Reshaping a nanobody against a cupin domain

The surface covered by this nanobody combined a patch of small and hydrophobic side chains with a loop near the target's C-terminus. The target was a cupin domain-containing protein from Pseudomonadota. Nothing was measured at the bench: every structure was computed, and every effect was judged from a prediction of the interface.

Target sequence: MVYQILDKSWRDRNLQWEPYSCDGRKQVEIFWLYDDRANGVGPCAALLRYTPGAFVPTHLHVGTELILVLEGELTNDSGCHSAGTLEICPAGSAHSLSSTQGCVFLVIWEQPVQLLSEPI

Starting nanobody: QVQLVESGGGLVQAGGSLRLSCAASGFTSDILAMAWYRQAPGKEREWVAAILLSENETKYADSVKGRFTISRDNAKNTVYLQMNSLKPEDTAVYYCYVLNRGKYWGQGTQVTVSA

Predicted complex (target, then binder):
């Protein structure tokens, strides 16, 4: 499957967004690219859409997480990052993410994250 | 091979203190993070505190911030949880968690805080 993920018009025509509230996420939508997890272990990748005010609470990266911002701005612990920004989150690191105005980004997870907030 | 040995649990009155230890051995790659979780009867396991070894950073759940301190012995792969101003709500089995290439859990140590 070939995706024109940098083309906003292509994304608007071809993507079907689903709500995604895992790990304490609020106002987040997902489009799965691949999901190779078995019993909660293994890699997956998606496009995420943060609507205005969306966030995910602090979580531990069990494997490397890669984030490429495609549209809008994504806020992490080092600041606010616009389209074209690539973040590499090594295993053993932790962060939270938010977006005041909303954004779309590619995410690749080597492993599912571990929540460091109190569980719901 | 890999061993996590927790100690320091017990019975204490409210307002008291305990210090938990978790000695980690048998790891063949660098430890990336160490943490404490707890599970009260009838509840889900919840995160308490973590130390991120590559970042040399500590993090705490809001319910324990200011009362609990996570630390490690740099000469050993041992993580500690100093628990002060204990409350009955802190009663739980406390589990050590270690992340390297894999995820490892200890067997748990009981902490009971009486009113």
């Amino acid at each position: 499957m070939v995706y024109q993920i940098l083309d906003k018009s292509w994304r608007d025509r071809n993507l079907q967004w689903e709500p995604y509230s895992c790990d304490g996420r609020k106002q987040v939508e997902i489009f799965w690219l691949y999901d190779d997890r078995a019993n909660g272990v293994g890699p997956c990748a998606a496009l995420l859409r943060y609507t205005p005010g969306a966030f995910v609470p602090t979580h531990l990266h069990v494997g490397t997480e890669l984030i490429l911002v495609l549209e809008g701005e994504l806020t992490n612990d080092s600041g606010c990052h616009s389209a074209g920004t690539l973040e590499i989150c090594p295993a053993g690191s932790a962060h939270s993410l938010s977006s005041t105005q909303g954004c779309v980004f590619l995410v690749i997870w080597e492993q599912p994250v571990q929540l460091l907030s109190e569980p719901i | 091979q890999v061993q996590l040995v927790e100690s320091g649990g017990g019975l204490v009155q409210a307002g008291g203190s305990l210090r938990l230890s978790c000695a980690a051995s048998g790891f063949t790659s660098d430890i990336l993070a160490m943490a404490w979780y707890r599970q009260a009867p009838g509840k889900e396991r919840e995160w308490v505190a973590a130390i991120l070894l590559s970042e040399n950073e500590t993090k705490y759940a809001d319910s324990v911030k200011g009362r609990f301190t996570i630390s490690r012995d740099n000469a050993k792969n041992t993580v500690y949880l100093q628990m002060n101003s204990l409350k009955p709500e802190d009663t739980a089995v406390y589990y050590c968690y270690v992340l390297n290439r894999g995820k490892y859990w200890g067997q748990g140590t009981q902490v009971t805080v009486s009113a």

Residues are numbered sequentially along each chain, without an antibody numbering scheme. Initially, the binder's CDR loops met target Thr58, Leu60, Val62, Ala91 and Ala94, while its framework lay against target Gln114 and Leu116 to Pro119. A script chose substitutions in the binder, always building on the running best.

Step 1. The substitutions p.Leu32Val and p.Leu99Trp changed a CDR1 leucine resting on target Ala91 and a CDR3 leucine touching target Leu60 and Val62. The variant was a poorer predicted binder than the start, with no reliable pose. Tryptophan may have been too bulky, or valine too short.

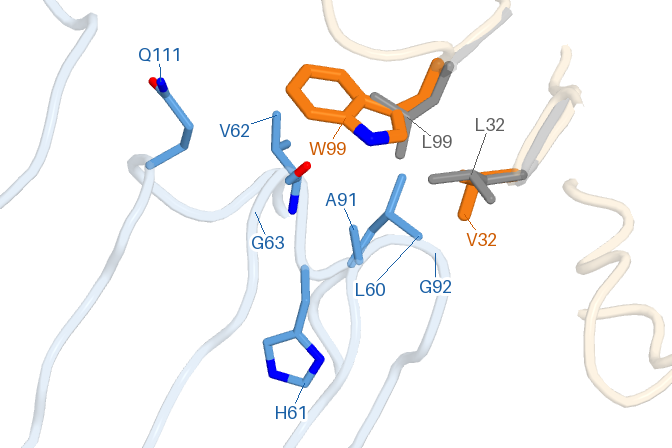
The substitutions p.Leu32Val and p.Leu99Trp are overlaid on the earlier pose near target Leu60, Val62 and Ala91, with old side chains gray, new ones orange and target residues blue. The close-ups each come from a single predicted structure, whose polar contacts are dashed; some don't hold up in repeat predictions, and the text doesn't count them.

Step 2. In CDR2, p.Leu52Ile replaced a residue grazing target Leu60 and Gly92 to Ala94, while p.Leu99Val shortened the side chain on target Leu60 and Val62. Predicted binding was reduced, and the model could not place the nanobody confidently. Both new residues branch close to the backbone, but their effects could not be separated.

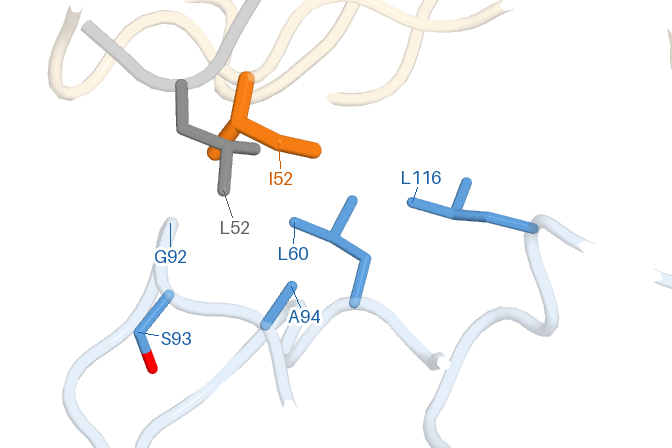
The substitution p.Leu52Ile is shown beside target Leu60, Gly92, Ser93, Ala94 and Leu116.

Step 3. A single substitution, p.Leu32Tyr, put an aromatic ring where leucine had met target Ala91. It was expected to hurt binding. No dependable pose emerged, and the ring may have fitted poorly against so small a side chain.

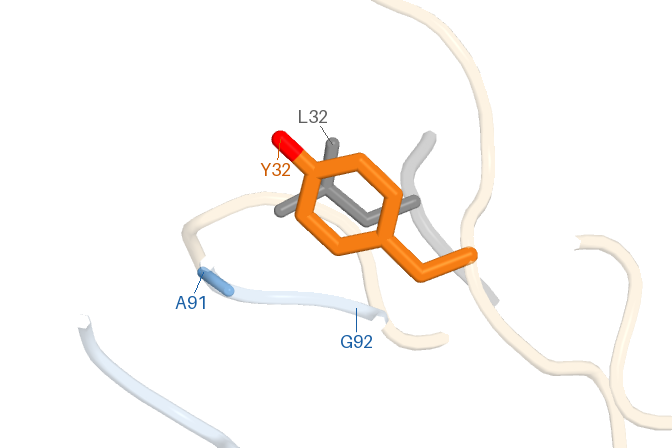
The substitution p.Leu32Tyr is shown near target Ala91 and Gly92.

Step 4. With p.Leu99His, a polar ring replaced the leucine on target Leu60 and Val62. This variant was predicted to bind more weakly, and its placement was uncertain. Two aliphatic neighbours probably offered little to histidine's nitrogens.

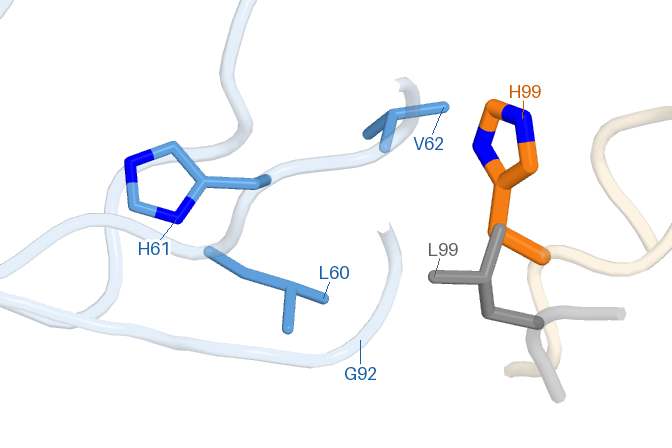
The substitution p.Leu99His is overlaid on the earlier pose by target Leu60, His61 and Val62.

Step 5. Further along CDR3, p.Lys103Pro replaced a lysine lying against target Val62. Predicted binding was greatly improved, and this became the running best. Proline kept the Val62 contact, while binder Lys59 lost touch with target Ala94. The compact ring plausibly stiffened CDR3, and it removed a charge from beside a hydrophobic residue.

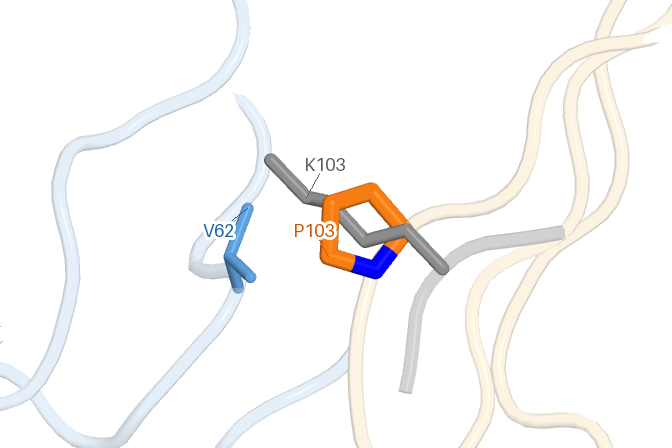
The substitution p.Lys103Pro is shown next to target Val62.

Step 6. Next came p.Ser54Val, at a CDR2 serine brushing target Ala91 to Ser93, and p.Asn100Asp, at a CDR3 position without lasting target contact. Predicted binding was essentially unchanged, so neither was kept. Valine settled on target Gly92 and the aspartate remained free. Elsewhere, binder Asp62 gained a backbone hydrogen bond to target Glu118, and binder Lys59 left target Thr58.

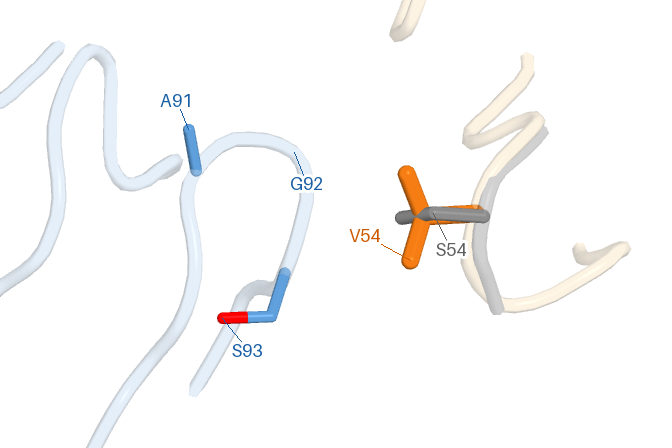
The substitution p.Ser54Val is shown beside target Ala91, Gly92 and Ser93.

Step 7. The substitution p.Leu32Tyr returned, now on the Pro103 design, where the leucine touched target Ala91 and Gly92. It was expected to reduce affinity. Tyrosine reached the same two residues, so the contacts did not explain the loss.

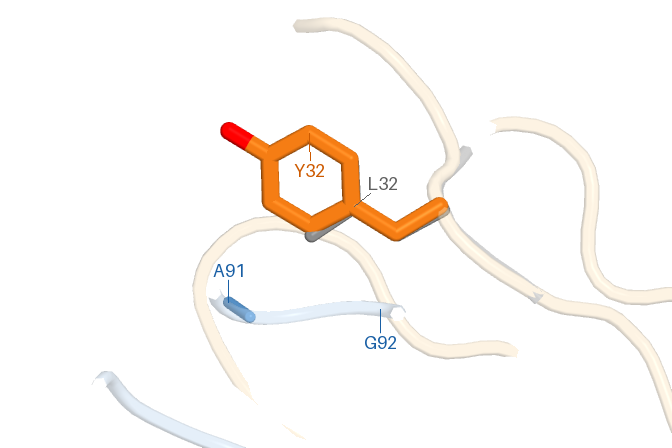
The substitution p.Leu32Tyr is shown with target Ala91 and Gly92.

Step 8. In CDR2, p.Ser54Ile enlarged the serine skimming target Ala91 to Ser93, and p.Glu55Asp shortened a glutamate resting on target Ser93. The result was a much poorer predicted binder. Isoleucine met target Pro90 and Gly92, but aspartate held no lasting contact, perhaps for lack of reach. The nanobody shifted, and despite some new contacts, its framework Tyr37 lost hydrogen bonds to target Gln114 and the Leu115 backbone.

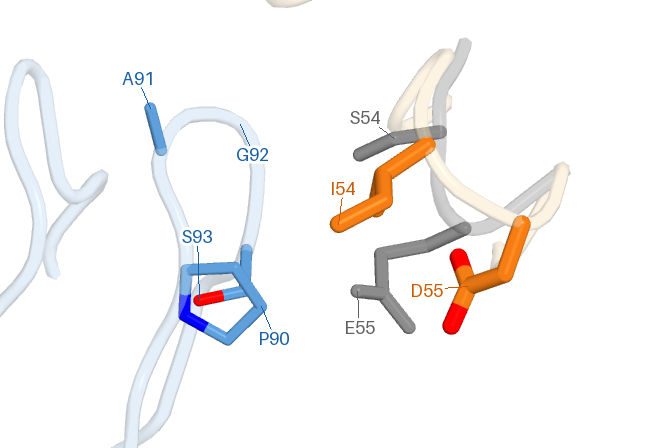
The substitutions p.Ser54Ile and p.Glu55Asp are shown by target Pro90 to Ser93.

Step 9. The leucine against target Leu60 and Val62 became aromatic through p.Leu99Tyr. Predicted binding fell sharply, leaving no trustworthy pose. Together with the tryptophan and histidine variants, this suggested that rings fitted badly here.

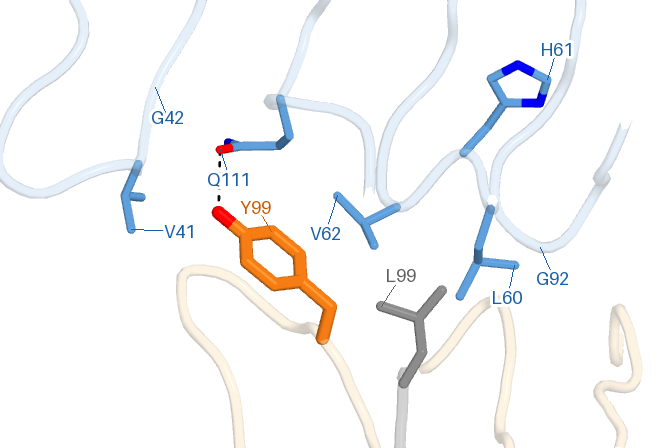
The substitution p.Leu99Tyr is shown among target residues including Val41, Leu60, Val62 and Gln111.

Step 10. At the same position, p.Leu99Asp offered target Leu60 and Val62 a small, charged side chain. It was expected to hurt badly, and the model found no convincing arrangement. Burying a carboxylate against hydrocarbon costs it its water, the likely penalty here.

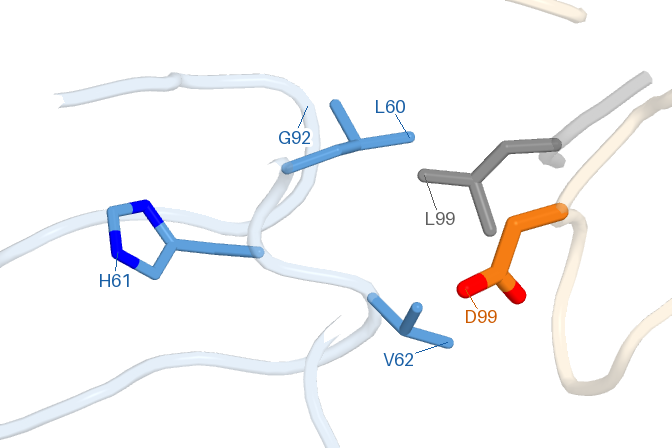
The substitution p.Leu99Asp is overlaid on the earlier pose near target Leu60, His61 and Val62.

Step 11. Two CDR3 residues with no persistent target contact changed together, through p.Arg101Gly and p.Gly102Asn. The pair was expected to enhance affinity and joined Pro103 in the running best. Gly101 just reached target Val62, Asn102 stayed clear, and binder Asp62 gained a backbone hydrogen bond to target Glu118. Moving the flexible glycine may have eased the loop's turn, though neither substitution was tested alone.

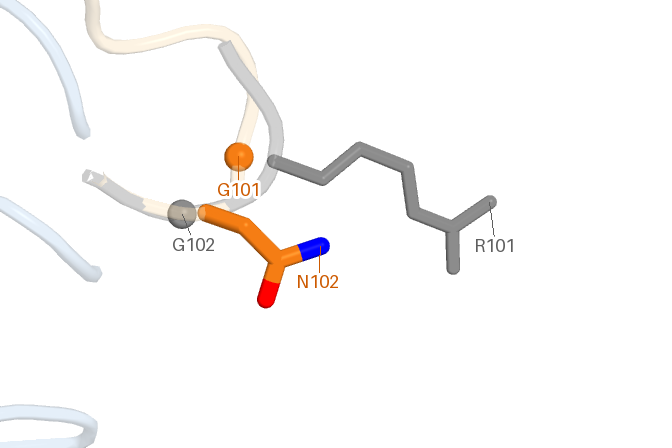
The substitutions p.Arg101Gly and p.Gly102Asn are shown, with no target residue close enough to draw.

Step 12. The substitution p.Leu52Phe enlarged a leucine lightly touching target Leu60, Gly92, Ala94 and Leu116. Alongside it, p.Glu55Gly removed a side chain that lay on target Ser93 and hydrogen-bonded to the Ala94 backbone. The variant was predicted to bind far more weakly and had no settled pose. Crowding by the ring, the missing hydrogen bond, or both could have been responsible.

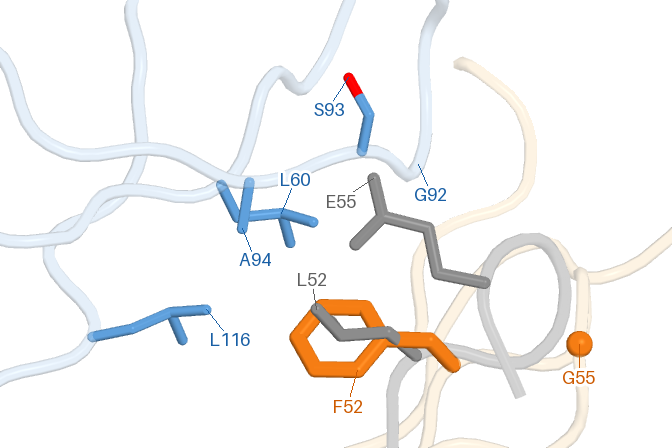
The substitutions p.Leu52Phe and p.Glu55Gly are shown near target Leu60, Ser93, Ala94 and Leu116.

Step 13. This time p.Leu99Val was made alone, trimming the residue on target Leu60 and Val62. It gave a better predicted binder and was carried forward. Valine kept both contacts, the binder's Gly101 backbone and Asn102 formed hydrogen bonds to target Gln111, and Pro103 reached target Val41. Binder Lys59 and Tyr97 lost contact with target Thr58 and Leu60, respectively. The shorter side chain probably let CDR3 sit closer. The loss in step 2 may therefore have reflected p.Leu52Ile or the original CDR3.

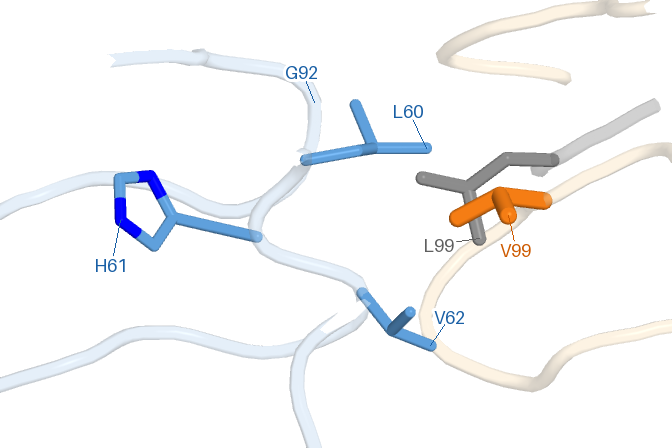
The substitution p.Leu99Val is shown with target Leu60, His61, Val62 and Gly92.

Step 14. In CDR3, p.Gly101Lys changed the glycine whose backbone bonded to target Gln111, and p.Pro103Thr replaced the proline on target Val41 and Val62. Predicted binding was severely reduced, with no credible pose. The loop's shape may have depended on glycine's freedom, proline's rigidity, or both.

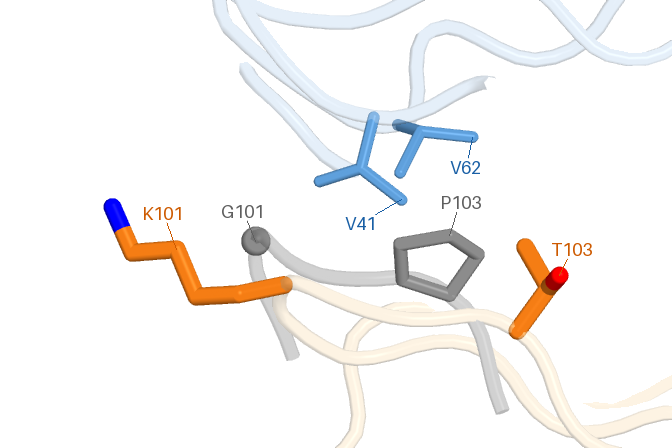
The substitutions p.Gly101Lys and p.Pro103Thr are shown near target Val41 and Val62.

Step 15. The pair p.Ala50Leu and p.Tyr97His altered a CDR2 alanine against target Leu116 and a CDR3 tyrosine against target Gln114. Together they were expected to reduce affinity greatly, and the complex could not be modelled with confidence. Leucine may have crowded Leu116, or histidine may have covered Gln114 less well.

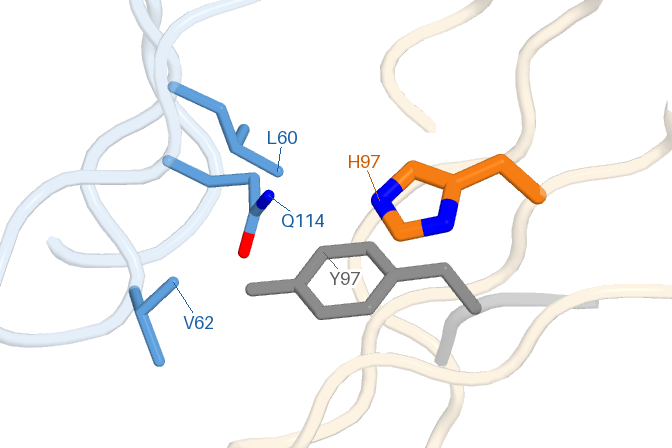
The substitution p.Tyr97His is shown near target Leu60, Val62 and Gln114.

Step 16. On its own, p.Ser54Ile replaced a serine that now only grazed target Gly92. Predicted binding stayed about level, and serine was retained. Isoleucine merely brushed target Ala91, as might be expected at the interface's rim. This cast suspicion on p.Glu55Asp in step 8, although CDR3 had changed since.

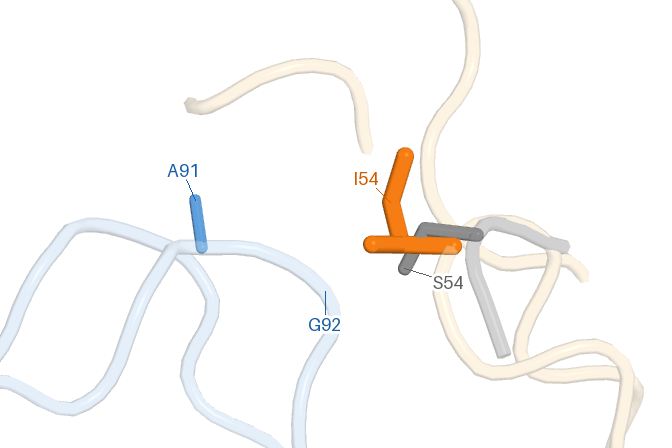
The substitution p.Ser54Ile is shown beside target Ala91 and Gly92.

Step 17. In CDR1, p.Ala33Ile enlarged an alanine in contact with target Leu60. The variant was predicted to bind more weakly. Isoleucine touched both target Leu60 and Gly92, but binder Val99 lost Leu60, suggesting that the added bulk displaced a useful neighbour.

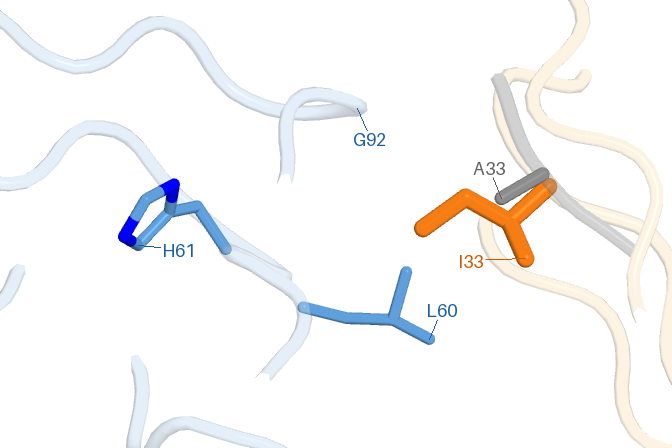
The substitution p.Ala33Ile is shown with target Leu60, His61 and Gly92.

Step 18. The substitution p.Tyr97Val removed the ring lying against target Gln114. This was a far poorer predicted binder, lacking any reliable pose. Valine was probably too short to supply the tyrosine's broad contact surface.

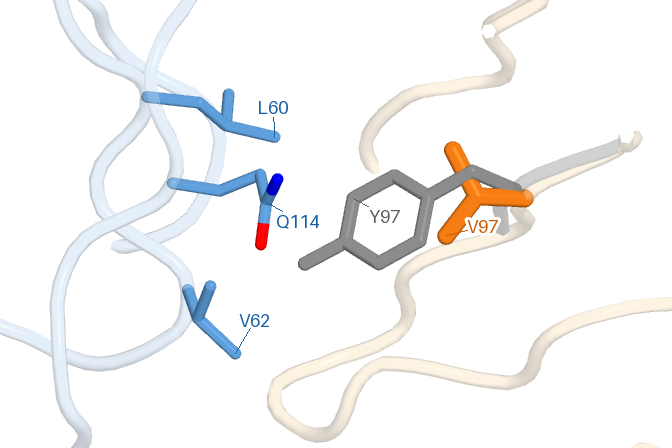
The substitution p.Tyr97Val is overlaid on the earlier pose near target Leu60, Val62 and Gln114.

The best design overall came from step 13 and carried p.Leu99Val, p.Arg101Gly, p.Gly102Asn and p.Lys103Pro, all in CDR3. It was predicted to bind far more tightly than the start, with a confidently modelled interface.

Final nanobody: QVQLVESGGGLVQAGGSLRLSCAASGFTSDILAMAWYRQAPGKEREWVAAILLSENETKYADSVKGRFTISRDNAKNTVYLQMNSLKPEDTAVYYCYVVNGNPYWGQGTQVTVSA

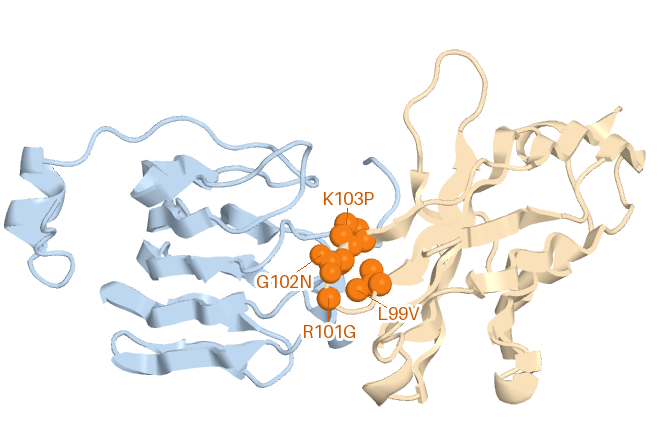
The final complex is shown with the target pale blue, the binder pale orange and the side chains that differ from the start as orange spheres.

For this target, the predictions favored compact, nonpolar binder residues on the patch formed by target Val41, Leu60 and Val62: alanine at 33, valine at 99 and proline at 103. Binder Gly101 and Asn102, favored as a pair, supplied hydrogen bonds to target Gln111. Leucine was preferred to tyrosine at binder position 32, opposite target Ala91.

Along the target's C-terminal loop, the models set binder Tyr37, Tyr97 and Trp105 against Gln114, and binder Trp47 and Ala50 against Leu116. Of those aromatics, only Tyr97 was varied, and the predictions favored keeping it. They also leaned toward retaining binder Ala50, Leu52 and Glu55, though each was changed only in a pair, while position 54 appeared tolerant. The changes to avoid, by these predictions, were a ring or negative charge at binder position 99, extra bulk at 33, a small side chain at 97, and losing Gly101 and Pro103 together.